# Tuning a nanobody against Kytococcus SseB

A methionine on a target loop stood out at this site, with all three of the starting nanobody's CDRs resting against it. The target was an SseB protein N-terminal domain-containing protein from Kytococcus. Nothing here was measured in an experiment: structures and binding effects alike were computed.

Target sequence: MDLAMPAPNETDRLHAMTRNRGDQDTITALWKVGFALPRWWFLPAGPEGSVAPAAAEIEGVMMLLGFTSSERARHFAVEQGMIDPEQPADLLAKEPIEIVRGAGDFLTAGIKGVVMDVHISGWFAPFEGLGPMWRRATGTPLD

Starting nanobody: DVQLVESGGGLVQPGGSLRLSCAASESIDPSVAMAWYRQGPGEQRELVAVITAGLIQIYADSVKGRFTISRDNAKNMVYLLMSNLRPEDTAVYYCNRYGKGPWGQGTQVTVSS

The predicted pose of the binder on its target:
């Protein structure tokens, strides 16, 4: 069975705009759309009873692997040979604010940032900058 | 089916290093993810590390920054380089296709003073 590409979404377009110019307003617009998603999706990692979002080494940096949809997370897992094309994916869903609030814990665990849709657009931020970006993009408090 | 044989285990002091090897009897399908698992005394088998078809390395929280998984498809090998070992890393280590069995005998790693 051929693995169909996930449908494009607005973060793909906005990310492409940031690559042409790295201006602050375009970057903020991307993160605004990303933070407005109801859920970010993750591959599970760790033993039963302490399952957490998977992190991977990307260009020498340990990064949390996030996806803008469950379809994209599944597409990644199939593309990477982790599951068969007909196999259902076992995924974690988190609200984006949970990830922002957890930035300190991730840093303590040696995870330096989050990358979204790594096999498609791959937009990312360091965890040290995620709180400031949340405030700039949403105008809402973390607490 | 491809048979997988783990080796390289042994007794090591805390802070020490070991390199585990997984030798396949036939070519490892480059399109499938390979993984290391471990099972400590009285515990359930747990995923330690994955090396994907695209060579993305995924790690359990407990080993991040200390373990490195790699694959050499030309040699039919998968490796786990373990550094800064701790007593809680003591386990039998198994190599397999990610999410699949059956399991081989594994290789024992013991971290003890």
């Amino acid at each position: 069975m051929d693995l169909a590409m996930p449908a494009p979404n607005e973060t793909d377009r906005l990310h492409a705009m940031t690559r042409n110019r790295g201006d602050q307003d375009t970057i903020t617009a991307l993160w605004k759309v990303g933070f407005a998603l109801p859920r970010w999706w993750f591959l599970p990692a760790g033993p039963e009873g302490s399952v957490a979002p998977a992190a991977a080494e990307i260009e020498g940096v340990m990064m949390l692997l996030g996806f803008t949809s469950s379809e994209r997370a599944r597409h990644f897992a199939v593309e990477q040979g982790m599951i068969d094309p007909e196999q259902p994916a076992d995924l974690l869903a988190k609200e984006p604010i949970e990830i922002v609030r957890g930035a300190g814990d991730f840093l303590t665990a040696g995870i330096k940032g989050v990358v979204m849709d790594v096999h498609i657009s791959g937009w990312f931020a360091p965890f040290e900058g995620l709180g400031p970006m949340w405030r700039r993009a949403t105008g809402t408090p973390l607490d | 089916d491809v048979q997988l044989v783990e080796s390289g285990g042994g007794l090591v002091q805390p802070g020490g290093s070991l390199r585990l090897s997984c030798a396949a009897s036939e070519s490892i399908d480059p399109s499938v993810a390979m993984a290391w698992y471990r099972q400590g005394p009285g515990e359930q088998r747990e995923l330690v590390a994955v090396i994907t078809a695209g060579l993305i390395q995924i790690y359990a929280d407990s080993v991040k920054g200390r373990f490195t998984i790699s694959r050499d498809n030309a040699k039919n090998m998968v490796y786990l380089l373990m550094s800064n070992l701790r007593p809680e890393d003591t386990a039998v280590y198994y190599c397999n296709r990610y999410g699949k069995g059956p399991w081989g005998q594994g290789t024992q790693v013991t971290v003890s003073s």

That methionine was Met82, and the target's Gln80, Gly81 and Asp84 lay nearby. Numbering runs sequentially along each chain and follows no antibody scheme. Each step changed the best design so far, called the reference, and was compared with it.

## Step 1: alanine 33 to glycine

This swap ranked far lower. In CDR1, Ala33 had packed against the target's Met82 and shared a backbone hydrogen bond with its Gly81. The variant could not be placed reliably on the target. Glycine removes the methyl group and loosens the backbone, which may have undermined both contacts.

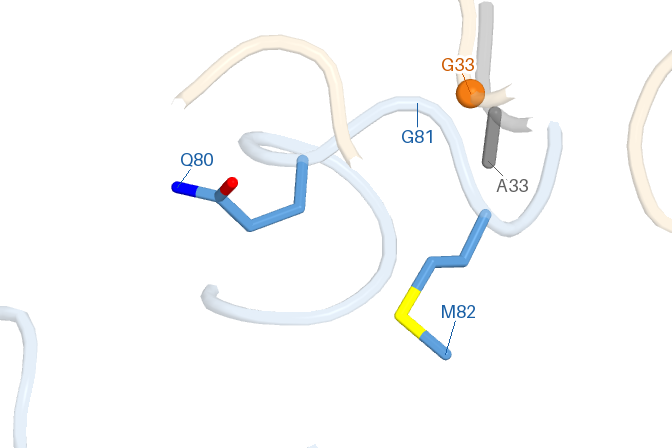
Alanine 33 to glycine beside Gln80, Gly81 and Met82, with the old side chain gray, the new one orange and target residues blue. Only one of the repeated predictions is pictured each time, with dashes for its possible hydrogen bonds; only those that persist from model to model count as bonds in the text.

## Step 2: alanine 53 to arginine

With arginine here, a much weaker binder was expected. Ala53 in CDR2 had rested on the target's Gln80, their backbones hydrogen-bonded. No dependable complex emerged, perhaps because such a close approach left little room for a long, charged side chain.

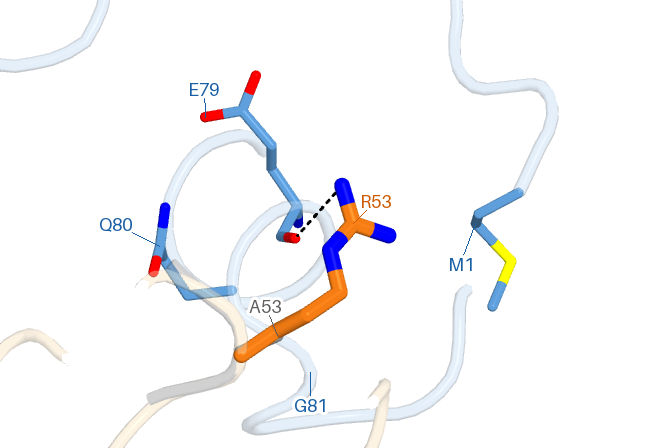
Alanine 53 to arginine, with target Met1, Glu79, Gln80 and Gly81.

## Step 3: glycine 54 to serine, tyrosine 98 to phenylalanine

The pair ranked far below the reference, and its binding mode was uncertain. The backbone of Gly54 had hydrogen-bonded to the target's Gln80, while Tyr98 in CDR3 had leaned on Met82. Serine might have strained the CDR2 turn, or the tyrosine hydroxyl might have mattered; the two effects could not be separated.

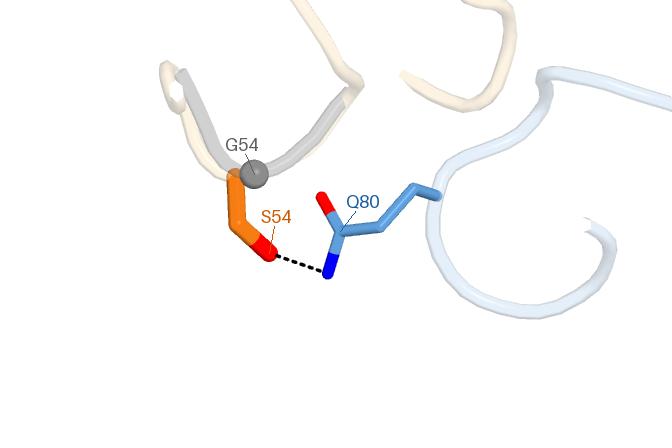
Glycine 54 to serine near target Gln80.

## Step 4: leucine 55 to glutamate

The ranking was essentially unchanged, so leucine stayed. Both side chains only grazed the target's Gln80, consistent with an edge position that could tolerate a charge.

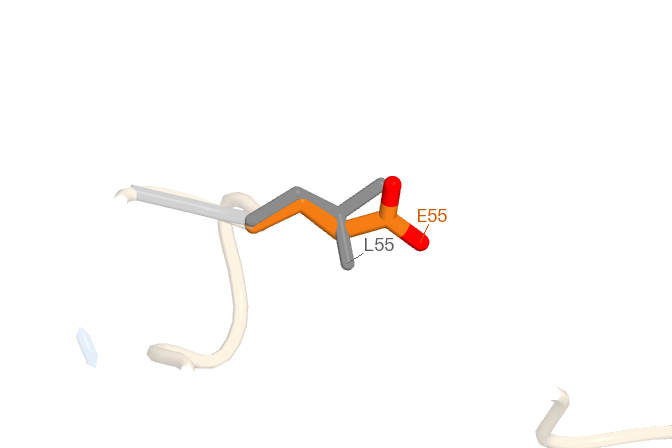
Leucine 55 to glutamate, with no target residue close enough to draw.

## Step 5: threonine 52 to asparagine

Asparagine sent the design far down the ranking. Thr52 had done two jobs, hydrogen-bonding to the target's Gln80 and packing against both Gln80 and Met82. Asparagine can form hydrogen bonds too, but it reaches differently and lacks the methyl group, which may explain why no convincing complex was found.

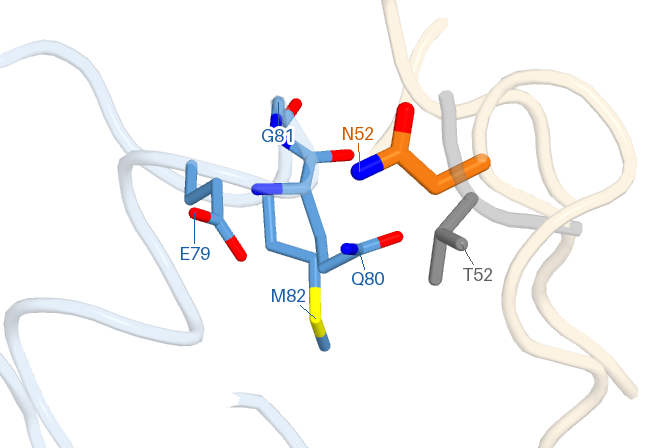
Threonine 52 to asparagine, overlaid on the earlier pose, with target Glu79, Gln80, Gly81 and Met82.

## Step 6: glutamine 57 to threonine

This variant was expected to be a weaker binder. The nanobody's Gln57 had paired backbone to backbone with Glu57 on a target strand. Threonine could in principle make the same bond, so the old contact did not explain the drop, and the new pose was too uncertain to help.

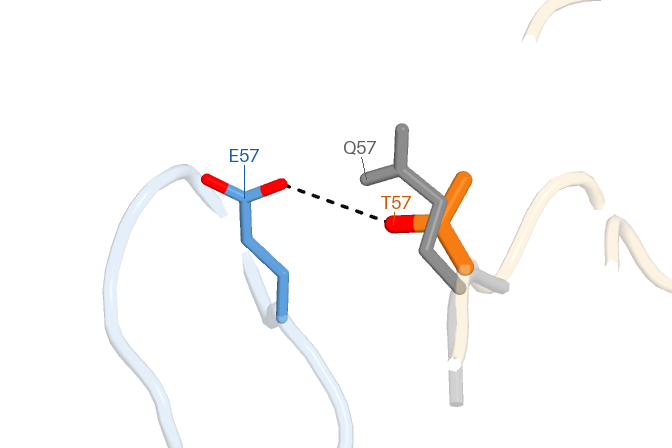
Glutamine 57 to threonine opposite target Glu57.

## Step 7: tyrosine 59 to valine

Valine ranked about level with tyrosine and was not adopted. It preserved the backbone hydrogen bond to the target's Ala55 and the packing on Met62, while the nanobody's Gln57 gained a hydrogen bond to target Glu57. The aromatic ring appeared dispensable for those contacts.

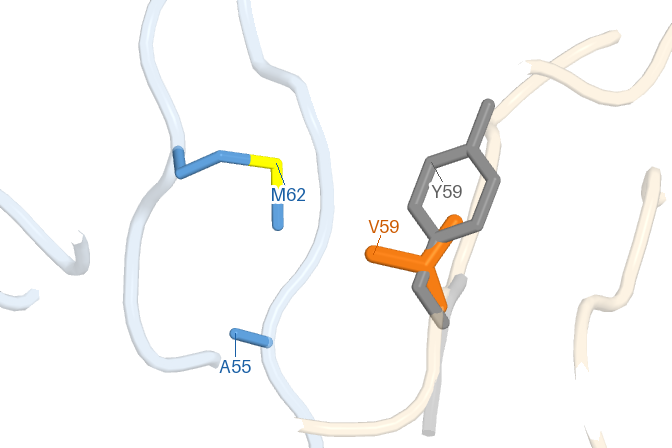
Tyrosine 59 to valine, with target Ala55 and Met62.

## Step 8: glutamine 57 to proline

Proline ranked higher, and this design became the reference. Pro57 kept the backbone hydrogen bond with the target's Glu57 and also packed against that residue. Proline has no amide hydrogen to donate, but its carbonyl can still accept a bond. Its ring may have both supplied contact surface and held the backbone in a suitable shape, in a way that neither glutamine nor threonine could.

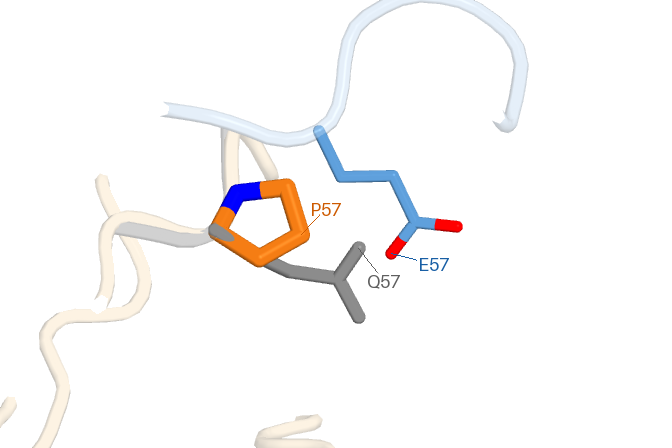
Glutamine 57 to proline opposite target Glu57.

## Step 9: alanine 53 to serine, tyrosine 59 to arginine

Together these were expected to give a far weaker binder, with no trustworthy pose. Ala53 had sat against the target's Gln80, and Tyr59 had engaged its Ala55 and Met62. A hydroxyl in the first close contact or a charge beside the methionine could have been responsible, but neither swap was tried alone.

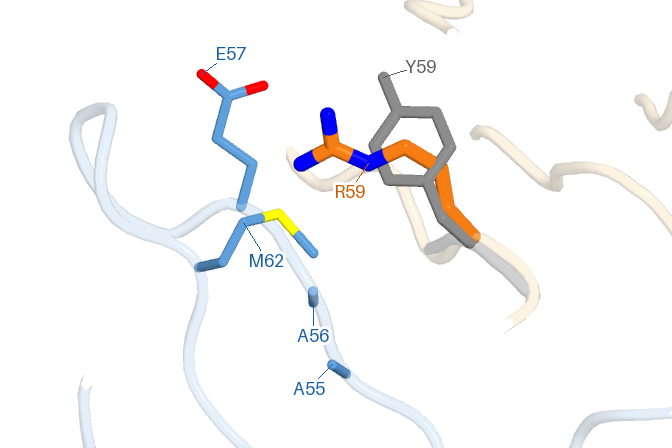
Tyrosine 59 to arginine, overlaid on the earlier pose, with target Ala55, Ala56, Glu57 and Met62.

## Step 10: isoleucine 58 to lysine

The lysine variant ranked much lower. In the reference, Ile58 nestled among the target's Ala56, Leu65 and Met82, all nonpolar. Burying a charge there without a partner would be costly, a likely reason the variant had no well-defined placement.

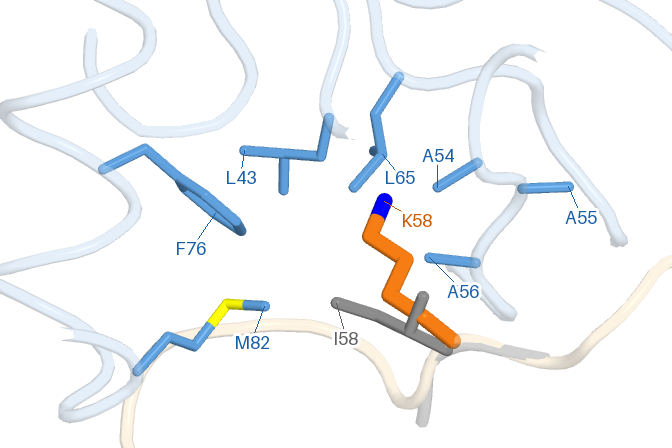
Isoleucine 58 to lysine, overlaid on the earlier pose, with target Leu43, Ala54, Ala55, Ala56, Leu65, Phe76 and Met82.

## Step 11: threonine 52 to alanine, isoleucine 58 to threonine

A large fall in rank followed this pair. Alanine removed the hydroxyl from a position that had hydrogen-bonded to the target's Gln80, and threonine put a smaller, more polar group against its Ala56, Leu65 and Met82. Either loss could have accounted for the unresolved binding mode.

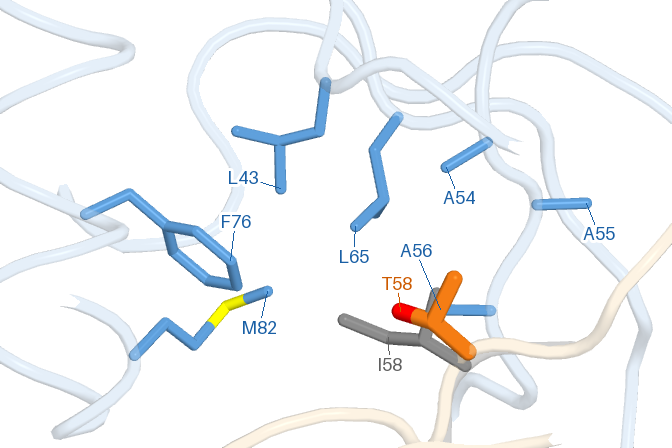
Isoleucine 58 to threonine, overlaid on the earlier pose, with target Leu43, Ala54, Ala55, Ala56, Leu65, Phe76 and Met82.

## Step 12: leucine 55 to glutamate

Made alongside Pro57, this swap ranked higher and joined the reference. Glu55 merely brushed the target's Gln80, as leucine had, so its contacts offered no explanation. Since the same swap had been neutral in step 4, its benefit may have depended on the neighboring proline.

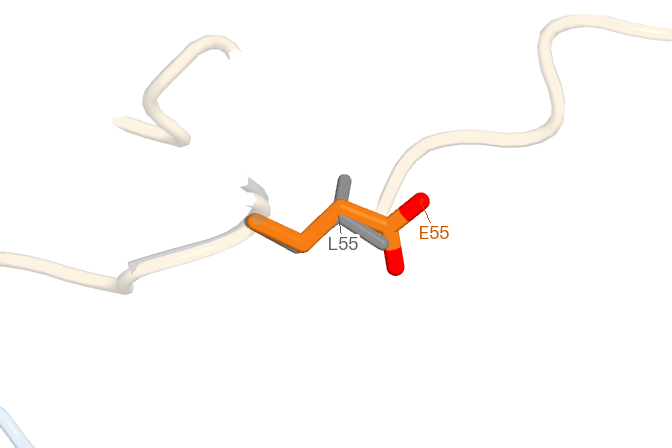
Leucine 55 to glutamate, with no target residue within drawing range.

## Step 13: valine 32 to arginine, isoleucine 58 to phenylalanine

This combination was expected to be a stronger binder, and both swaps were carried forward. Val32 had hardly reached the target's Gly81, whereas Arg32 formed a salt bridge with its Asp84. Ile58 had by then been packing on target Ala56 and Met82; Phe58 kept those and added Ala54, Ala55, Leu65 and Phe76.

The ring appeared to fill the hydrophobic pocket more completely, which fitted the poor showing of the lysine and threonine variants. Still, the gain belonged to the pair, as neither swap was isolated.

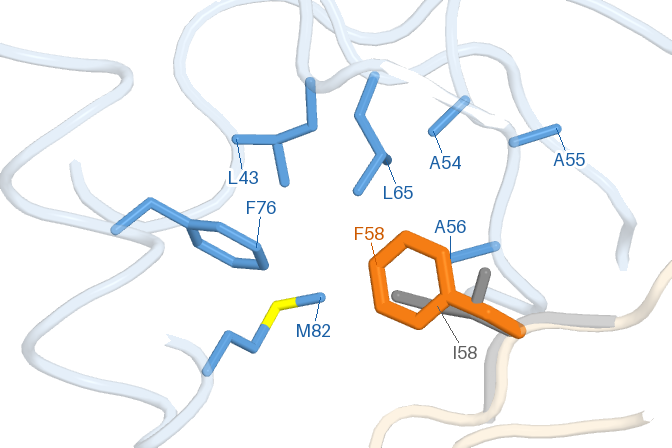
Isoleucine 58 to phenylalanine among target Leu43, Ala54, Ala55, Ala56, Leu65, Phe76 and Met82.

## Step 14: serine 31 to arginine, alanine 33 to serine

These CDR1 swaps ranked far lower and left the pose in doubt. Ser31 had only skimmed the target's Gln80 and Gly81, while Ala33 had bonded to Gly81 and packed on Met82. A polar group against the methionine was a plausible cause, echoing this position's sensitivity in step 1, though the bulky arginine could also have interfered.

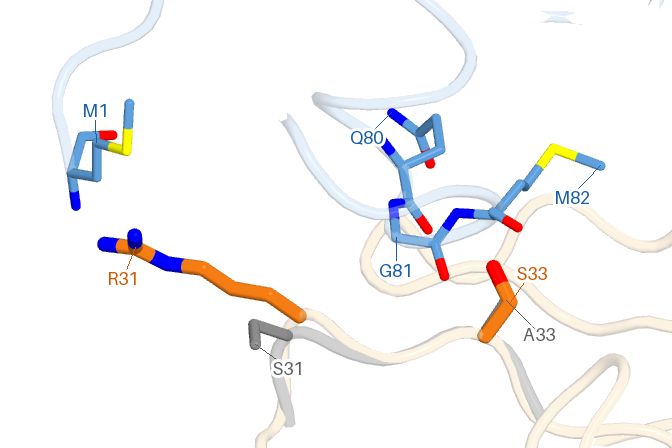
Alanine 33 to serine and serine 31 to arginine, overlaid on the earlier pose, with target Met1, Gln80, Gly81 and Met82.

## Step 15: arginine 32 to glutamate, proline 57 to phenylalanine

The result was expected to be a much weaker binder, and no reliable complex was obtained. Glutamate replaced the salt-bridge partner of the target's Asp84 with a like charge. Phenylalanine removed the constrained ring that had packed on target Glu57. Repulsion, lost rigidity or both may have contributed.

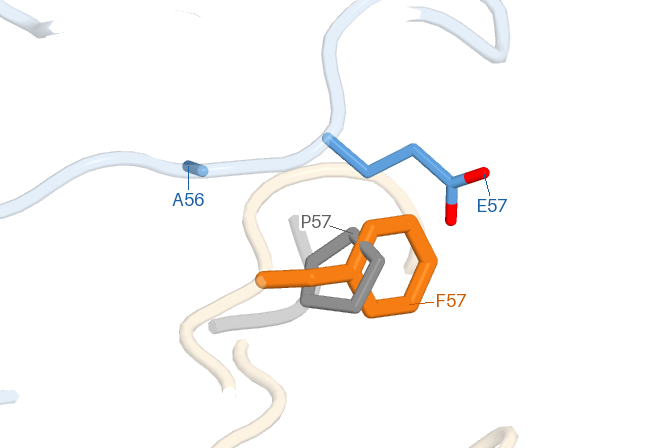
Proline 57 to phenylalanine, overlaid on the earlier pose, with target Ala56 and Glu57.

## The resulting design

The best design overall came from step 13 and carried Arg32, Glu55, Pro57 and Phe58. It ranked far higher than the starting nanobody, with a confidently predicted interface.

Final nanobody: DVQLVESGGGLVQPGGSLRLSCAASESIDPSRAMAWYRQGPGEQRELVAVITAGEIPFYADSVKGRFTISRDNAKNMVYLLMSNLRPEDTAVYYCNRYGKGPWGQGTQVTVSS

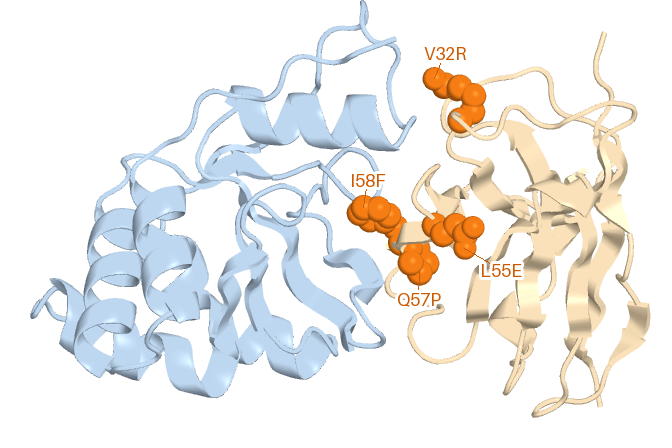
The whole final complex, with the target pale blue, the nanobody pale orange and the side chains that differ from the start as orange spheres.

## What this target wanted from a binder

The predictions favored a close fit around the target's Gln80, Gly81 and Met82. On the nanobody, that meant small residues at Ala33, Ala53 and Gly54 making backbone hydrogen bonds, Thr52 combining a hydrogen bond with packing, and Tyr98 against the methionine.

Along the target's strand, they favored proline at nanobody position 57 and a large hydrophobic side chain at 58, with Phe58 and Ile56 both reaching target Phe76. Positive charge suited the target's Asp84, supplied by Arg32 and Lys100. Position 59 tolerated valine, and glutamate at 55 helped only in the design containing Pro57.

The predictions argued against glycine at 33, arginine at 53, asparagine at 52, threonine at 57 and lysine at 58. On the less certain evidence of paired swaps, they also discouraged serine at 33, 53 or 54, a small polar residue at 58, and negative charge facing the target's Asp84.